A nanobody against bis(5'-nucleosyl)-tetraphosphatase [asymmetrical]

Target sequence: MEKSCGLVVFNKNNILLLKYSNNKEQGEGGHWDFPKGHVEPNETEIETALRELEEETGINQVELVDNFRHSINYTFFRKSKPIPKEVVFFLASTVEKEVRLSHEHIDYAWLSFEEAIAKLTYENARNILKKTIPYIKNH

Starting nanobody, numbered sequentially along the chain: QVQLQESGGGLVQPGGSLRLSCAASGFTSSIRFMRWYRQAPGEEREFVAFIYRSAGIINYADSVKGRFTISRDNGKNTLYLQMNSLKPEDTAVYFCVARQPGGGDSWGQGTQVTVSS

Backbone model:
Amino acid sequence: MEKSCGLVVFNKNNILLLKYSNNKEQGEGGHWDFPKGHVEPNETEIETALRELEEETGINQVELVDNFRHSINYTFFRKSKPIPKEVVFFLASTVEKEVRLSHEHIDYAWLSFEEAIAKLTYENARNILKKTIPYIKNH
Amino acid sequence: QVQLQESGGGLVQPGGSLRLSCAASGFTSSIRFMRWYRQAPGEEREFVAFIYRSAGIINYADSVKGRFTISRDNGKNTLYLQMNSLKPEDTAVYFCVARQPGGGDSWGQGTQVTVSS
Repeated sequence: MEKSCGLVVFNKNNILLLKYSNNKEQGEGGHWDFPKGHVEPNETEIETALRELEEETGINQVELVDNFRHSINYTFFRKSKPIPKEVVFFLASTVEKEVRLSHEHIDYAWLSFEEAIAKLTYENARNILKKTIPYIKNH
Repeated sequence: QVQLQESGGGLVQPGGSLRLSCAASGFTSSIRFMRWYRQAPGEEREFVAFIYRSAGIINYADSVKGRFTISRDNGKNTLYLQMNSLKPEDTAVYFCVARQPGGGDSWGQGTQVTVSS
């Protein structure tokens, strides 16, 4: 089991997505997703999400939304072995619009909800974004 | 390198209060997270609380929420844990933990908290 944590980050009504580079020739270049990364030893889930956000984007001024925690579970393959994975997402607002990308990301976008739904590569990430509706509208 | 020293532990009756301190010294300017962990005899280490250096984001374990308060004195590089309404199950060695750049953790030596009638 591998585990990652990330944040759905919004500024007003715009959602932050990152474009991850395609490490191999799997066809199309890159995919769009939320900021996330692997849990390191002795990290809580929220700590991982905050650290990865800052490392990938430079954003470190956020306000966490209470009672938002949702996970994605799937299997991927490494050297023909199936690896189960969990990704836990939290939700946060920010006043920071500037993004300083890490080397592993080739683009970013602040998108309206509808634009982000369309831009996200994977259905499970779209499902996470849909769960944010009650929180973003009340914010 | 970061060095951490806890203090303020002791023996207290149920319902009582204690205030733990953690003094940080050495290369402290890059610390993003400061945390409290605890370990009861025969148990694994348990997360208690963290504070994230920017914006003051704070998180607590469910078992202590509403009773414990983490805070930080930016000018003194000191982390605090105010523990109220203490229960026997809070008995443990409490550790201050800081993560250095590159993912390494620095741990204090711990301070004993004992809650007993």

All structures and outcomes here are computed, not measured by experiment.

Trial 1. A55F is predicted to render the binder less potent at binding the target. Ala55, in CDR2, only grazes the target's Gln61 and Val62, and with phenylalanine there the complex cannot be modelled reliably. There may be too little room for a ring against this target loop. The starting design remains the incumbent.

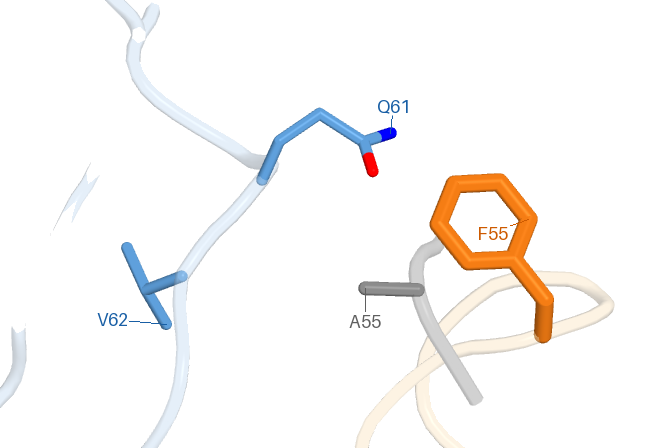
A55F beside target Gln61 and Val62, with the old side chain in gray, the new one in orange and the target's residues in blue. Here and below, any dashes link polar atoms that lie close in one sampled model; a bond that most other predictions lack is treated as absent in the text.

Trial 2. What F50L does to predicted binding, relative to the incumbent, is reduce it. Phe50, in CDR2, rests against Ile46, Glu47 and Leu50 on a target helix, and the leucine variant has no dependable binding mode. Leucine is still hydrophobic, so the broad, flat ring probably matters too. Phe50 stays.

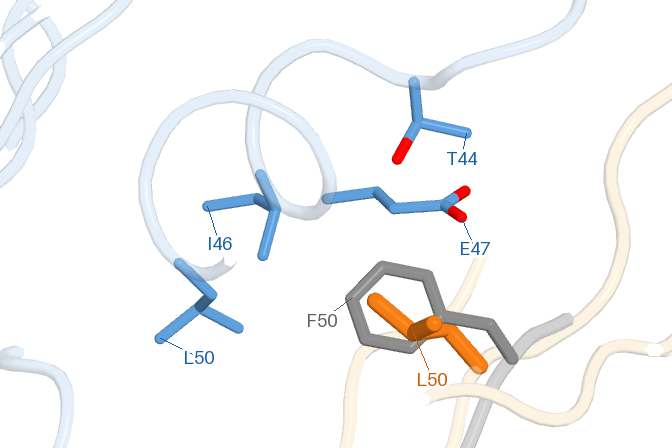
F50L with target Thr44, Ile46, Glu47 and Leu50.

Trial 3. The computed binding call for F33W is a loss. Phe33, in CDR1, lies on the target's Glu47 and Leu50, the same stretch of helix that Phe50 covers. Tryptophan leaves the pose uncertain, perhaps because its larger ring system fits poorly here, and is not kept.

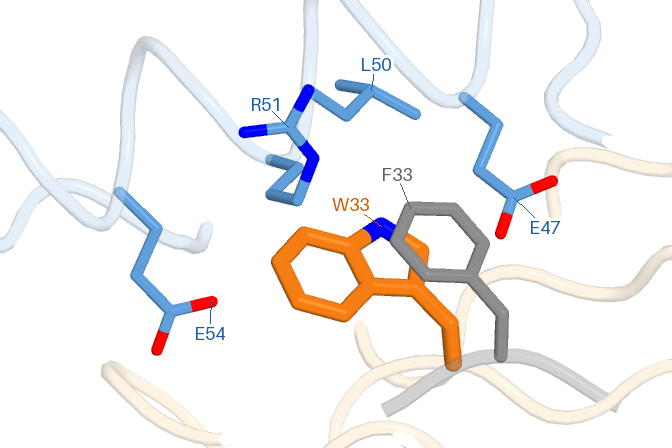
F33W with target Glu47, Leu50, Arg51 and Glu54.

Trial 4. F33P makes the binder less potent in the prediction. Again no convincing complex emerges. Proline removes the ring that covers target Glu47 and Leu50, and it also constrains the backbone. Taken with the tryptophan result, this suggests that the site suits phenylalanine's particular size and shape, so Phe33 stays.

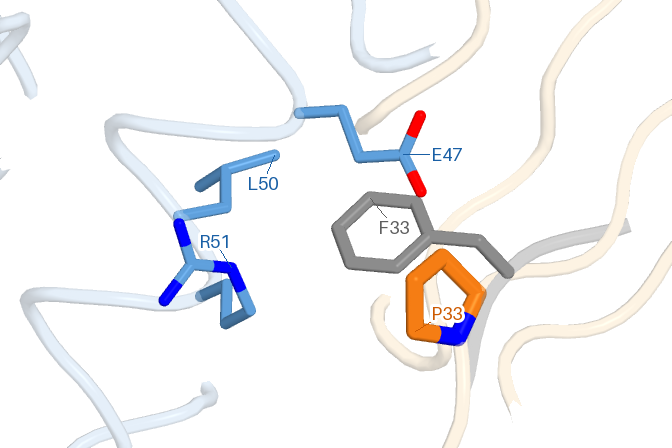
F33P with target Glu47, Leu50 and Arg51.

Trial 5. The expected effect of R99W is to reduce binding. Arg99, in CDR3, forms salt bridges with the target's Glu40 and Glu43, leans on Glu43 and hydrogen bonds to the backbone of Pro41. The tryptophan variant cannot be placed with confidence. Neutral tryptophan cannot form those salt bridges, which probably outweighs any relief from repulsion by the target's nearby Arg51. Arg99 is retained.

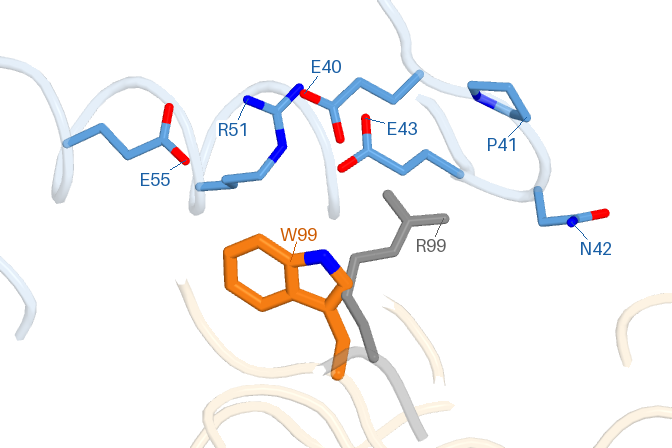
R99W with target Glu40, Pro41, Asn42, Glu43, Arg51 and Glu55.

Trial 6. For R53M, the predicted call is a large gain. Arg53, in CDR2, only brushes the target's Glu54, and Met53 makes no consistent contact at all. Next door, however, the backbone of binder Ser54 gains a hydrogen bond to target Gln61. Methionine may let the loop settle better, though the contacts hardly account for so large an effect. This variant becomes the incumbent.

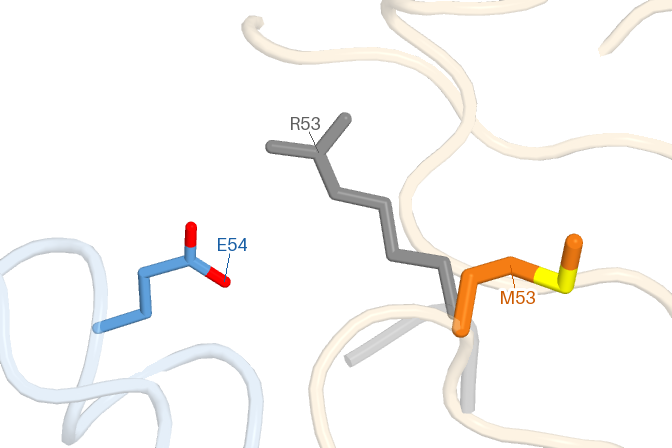
R53M beside target Glu54.

Trial 7. F50T renders the binder far less potent by prediction. Where Phe50 spans target Ile46, Glu47 and Leu50, threonine offers only a short, partly polar side chain, and no trustworthy pose results. As with leucine, the likely problem is losing the ring's coverage of the helix. The incumbent stands.

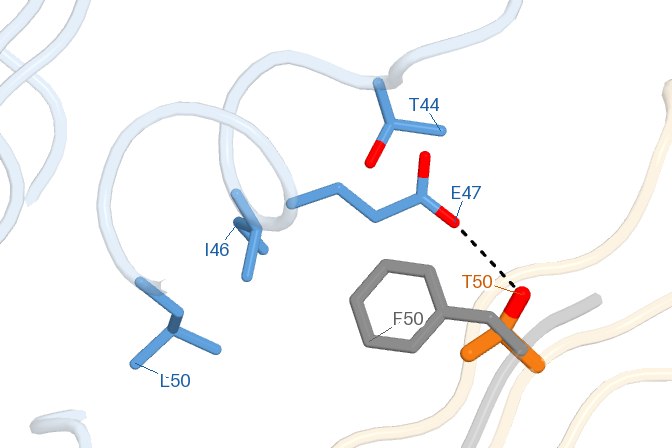
F50T with target Thr44, Ile46, Glu47 and Leu50.

Trial 8. What I57L does to modelled binding is improve it. Both isomers at this CDR2 position sit on a hydrophobic patch formed by the target's Leu50, Val62 and Leu64. Elsewhere, binder Arg32 gains a salt bridge to target Glu55 and binder Arg99 recovers its hydrogen bond to the Pro41 backbone, while framework Tyr37 stops packing against target Asn42. A subtle reseating of the binder could be responsible, since the local partners are unchanged. Leu57 is carried forward with Met53.

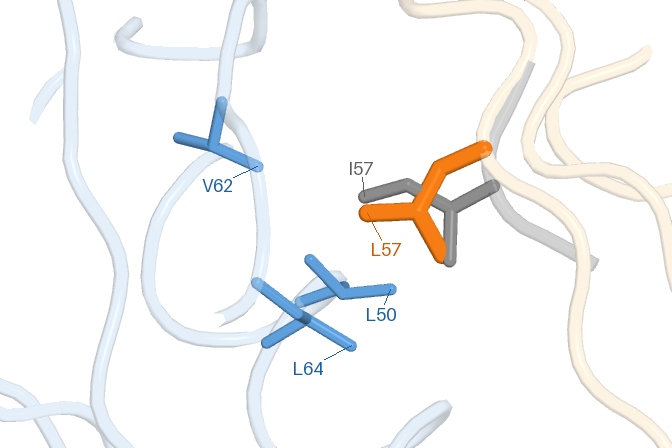
I57L with target Leu50, Val62 and Leu64.

Trial 9. The computed call for R35K is a gain. Lys35, in CDR1, does what the arginine did: it lies against the target's Glu47, forms a salt bridge with it and hydrogen bonds to the backbone of Asn42. The new contact is between framework Trp107 and that same Asn42. Lysine's slimmer tip may allow a closer approach while preserving the charge pair. Lys35 joins Met53 and Leu57 in the incumbent.

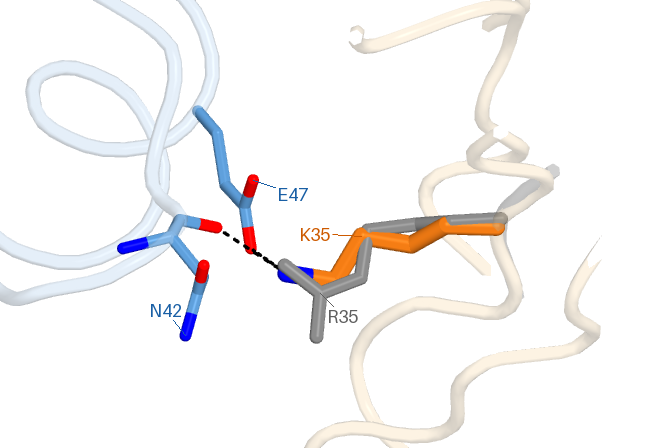
R35K with target Asn42 and Glu47.

Trial 10. S54G is expected to leave the binder less potent. Binder Ser54, in CDR2, nestles against target Asn60 and hydrogen bonds to its backbone. Glycine gives up both contacts but keeps the main-chain bond to Gln61. The binder's Ala55 gains a backbone bond to Asn60 and its Phe33 reaches target Arg51, but Arg32 loses its packing on Glu54 and its salt bridge to Glu55, and Leu57 leaves Val62. The serine hydroxyl appears to help hold the loop in register, and it stays.

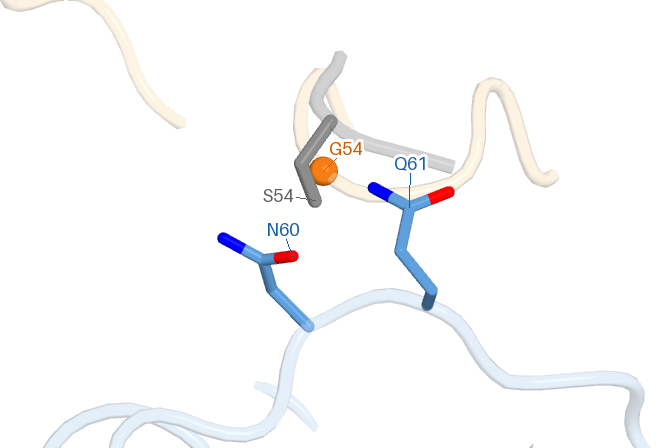
S54G with target Asn60 and Gln61.

Trial 11. What L57V does to predicted binding is essentially nothing. The shorter valine keeps target Leu64 but no longer reaches Leu50 or Val62, while binder Tyr37 packs against target Asn42 again. Full coverage of the patch seems dispensable, and the contacts do not explain why valine matches leucine when isoleucine falls short. The incumbent keeps Leu57.

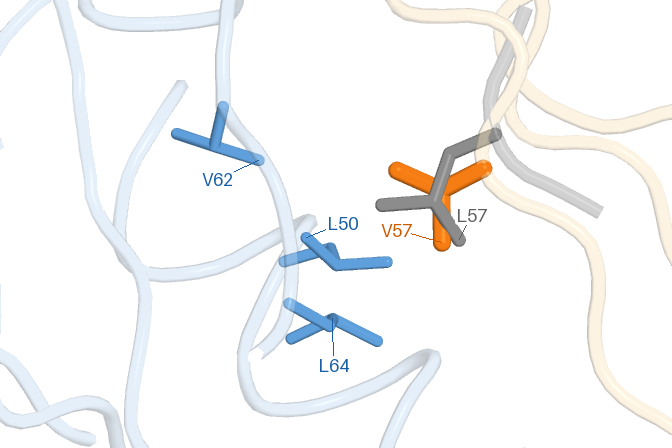
L57V with target Leu50, Val62 and Leu64.

Trial 12. The modelled call for Y52R is a large loss. Tyr52, in CDR2, lies against the target's Leu50 and Asn60 and hydrogen bonds to Glu54. Arginine keeps that packing, forms a salt bridge with Glu54 and bonds to the backbones of Leu50 and Asn60. Its neighbours pay, however: binder Arg32 loses its packing on Glu54 and its salt bridge to Glu55, and binder Ser54 loses its bond to Asn60. The new arginine may compete with them for the same partners, whereas the rigid, neutral tyrosine fits alongside them. Tyr52 is retained.

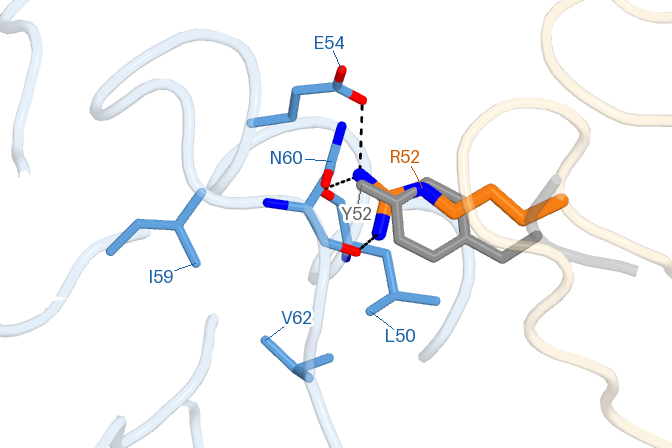
Y52R with target Leu50, Glu54, Ile59, Asn60 and Val62.

Trial 13. F50S is predicted to make the binder less potent. Serine makes no lasting contact with the target, so the packing on Ile46, Glu47 and Leu50 disappears. Binder Tyr37 picks up packing on target Asn42, apparently too little to replace the ring. Phe50 stays.

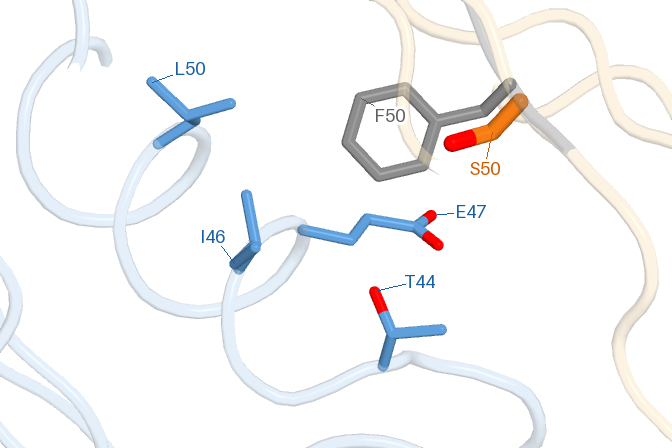
F50S with target Thr44, Ile46, Glu47 and Leu50.

Trial 14. What S54F does to computed binding is reduce it. Phenylalanine still touches target Asn60 and keeps the main-chain bond to Gln61, but it has no hydroxyl to offer the Asn60 backbone. Glycine lacks the same bond, which points to hydrogen bonding, more than bulk, as serine's contribution. The substitution is dropped.

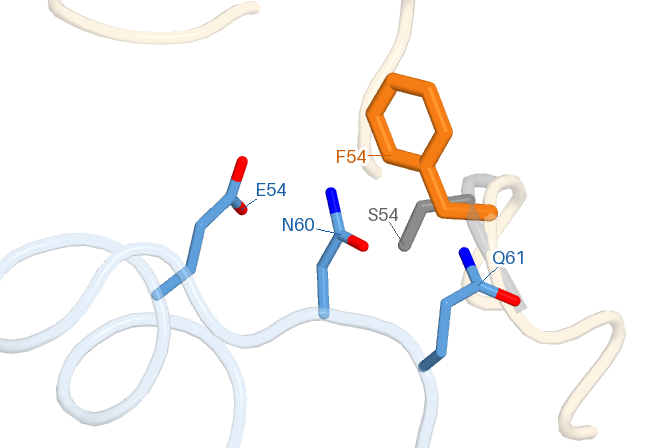
S54F with target Glu54, Asn60 and Gln61.

Trial 15. The predicted call for F50H is a loss. Histidine still lies on target Glu47 and adds a hydrogen bond to Thr44, but it gives up Ile46 and Leu50. Binder Arg32 and Tyr37 gain packing on target Arg51 and Asn42, respectively, while binder Asp105 comes near the like-charged Glu47. A smaller, polar ring seems a poor match for the helix's hydrophobic side chains, and Phe50 remains.

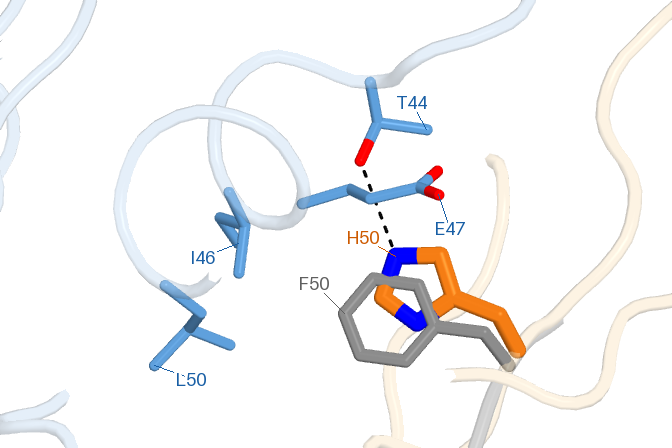
F50H with target Thr44, Ile46, Glu47 and Leu50.

The best design overall carries R35K+R53M+I57L. It is predicted to bind far better than the starting nanobody, and its interface is modelled with confidence.

Final sequence: QVQLQESGGGLVQPGGSLRLSCAASGFTSSIRFMKWYRQAPGEEREFVAFIYMSAGLINYADSVKGRFTISRDNGKNTLYLQMNSLKPEDTAVYFCVARQPGGGDSWGQGTQVTVSS

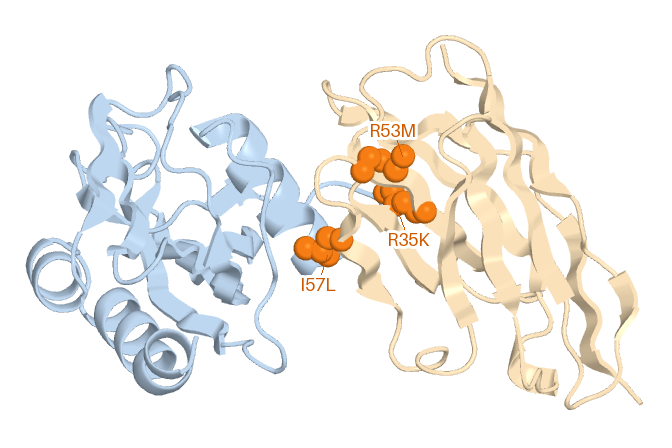
The whole final complex, with the target in pale blue, the binder in pale orange and the side chains that differ from the start as orange spheres.

The predictions favor a binder that covers the target helix around Ile46, Glu47 and Leu50 with aromatic rings: Phe33, Phe50 and Tyr52. Beside them, position 57 suits leucine or valine, both of which reach target Leu64. The target's glutamates call for well-placed positive charges, with Arg32 at Glu54 and Glu55, Lys35 at Glu47, and Arg99 at Glu40 and Glu43. Binder position 54 favors serine, which hydrogen bonds to the target's Asn60 backbone, and position 53 does much better with methionine than arginine despite making no consistent contact. Framework Tyr37, Phe47 and Trp107 complete the interface at target Asn42 and Thr44, though none is varied here.

The predictions argue against smaller or polar residues at binder position 50, tryptophan or proline at 33, glycine at 54, phenylalanine at 54 or 55, and tryptophan at 99. They also disfavor arginine at 52: even on this acidic surface, an extra salt bridge can be a poor trade when neighbouring residues lose their contacts.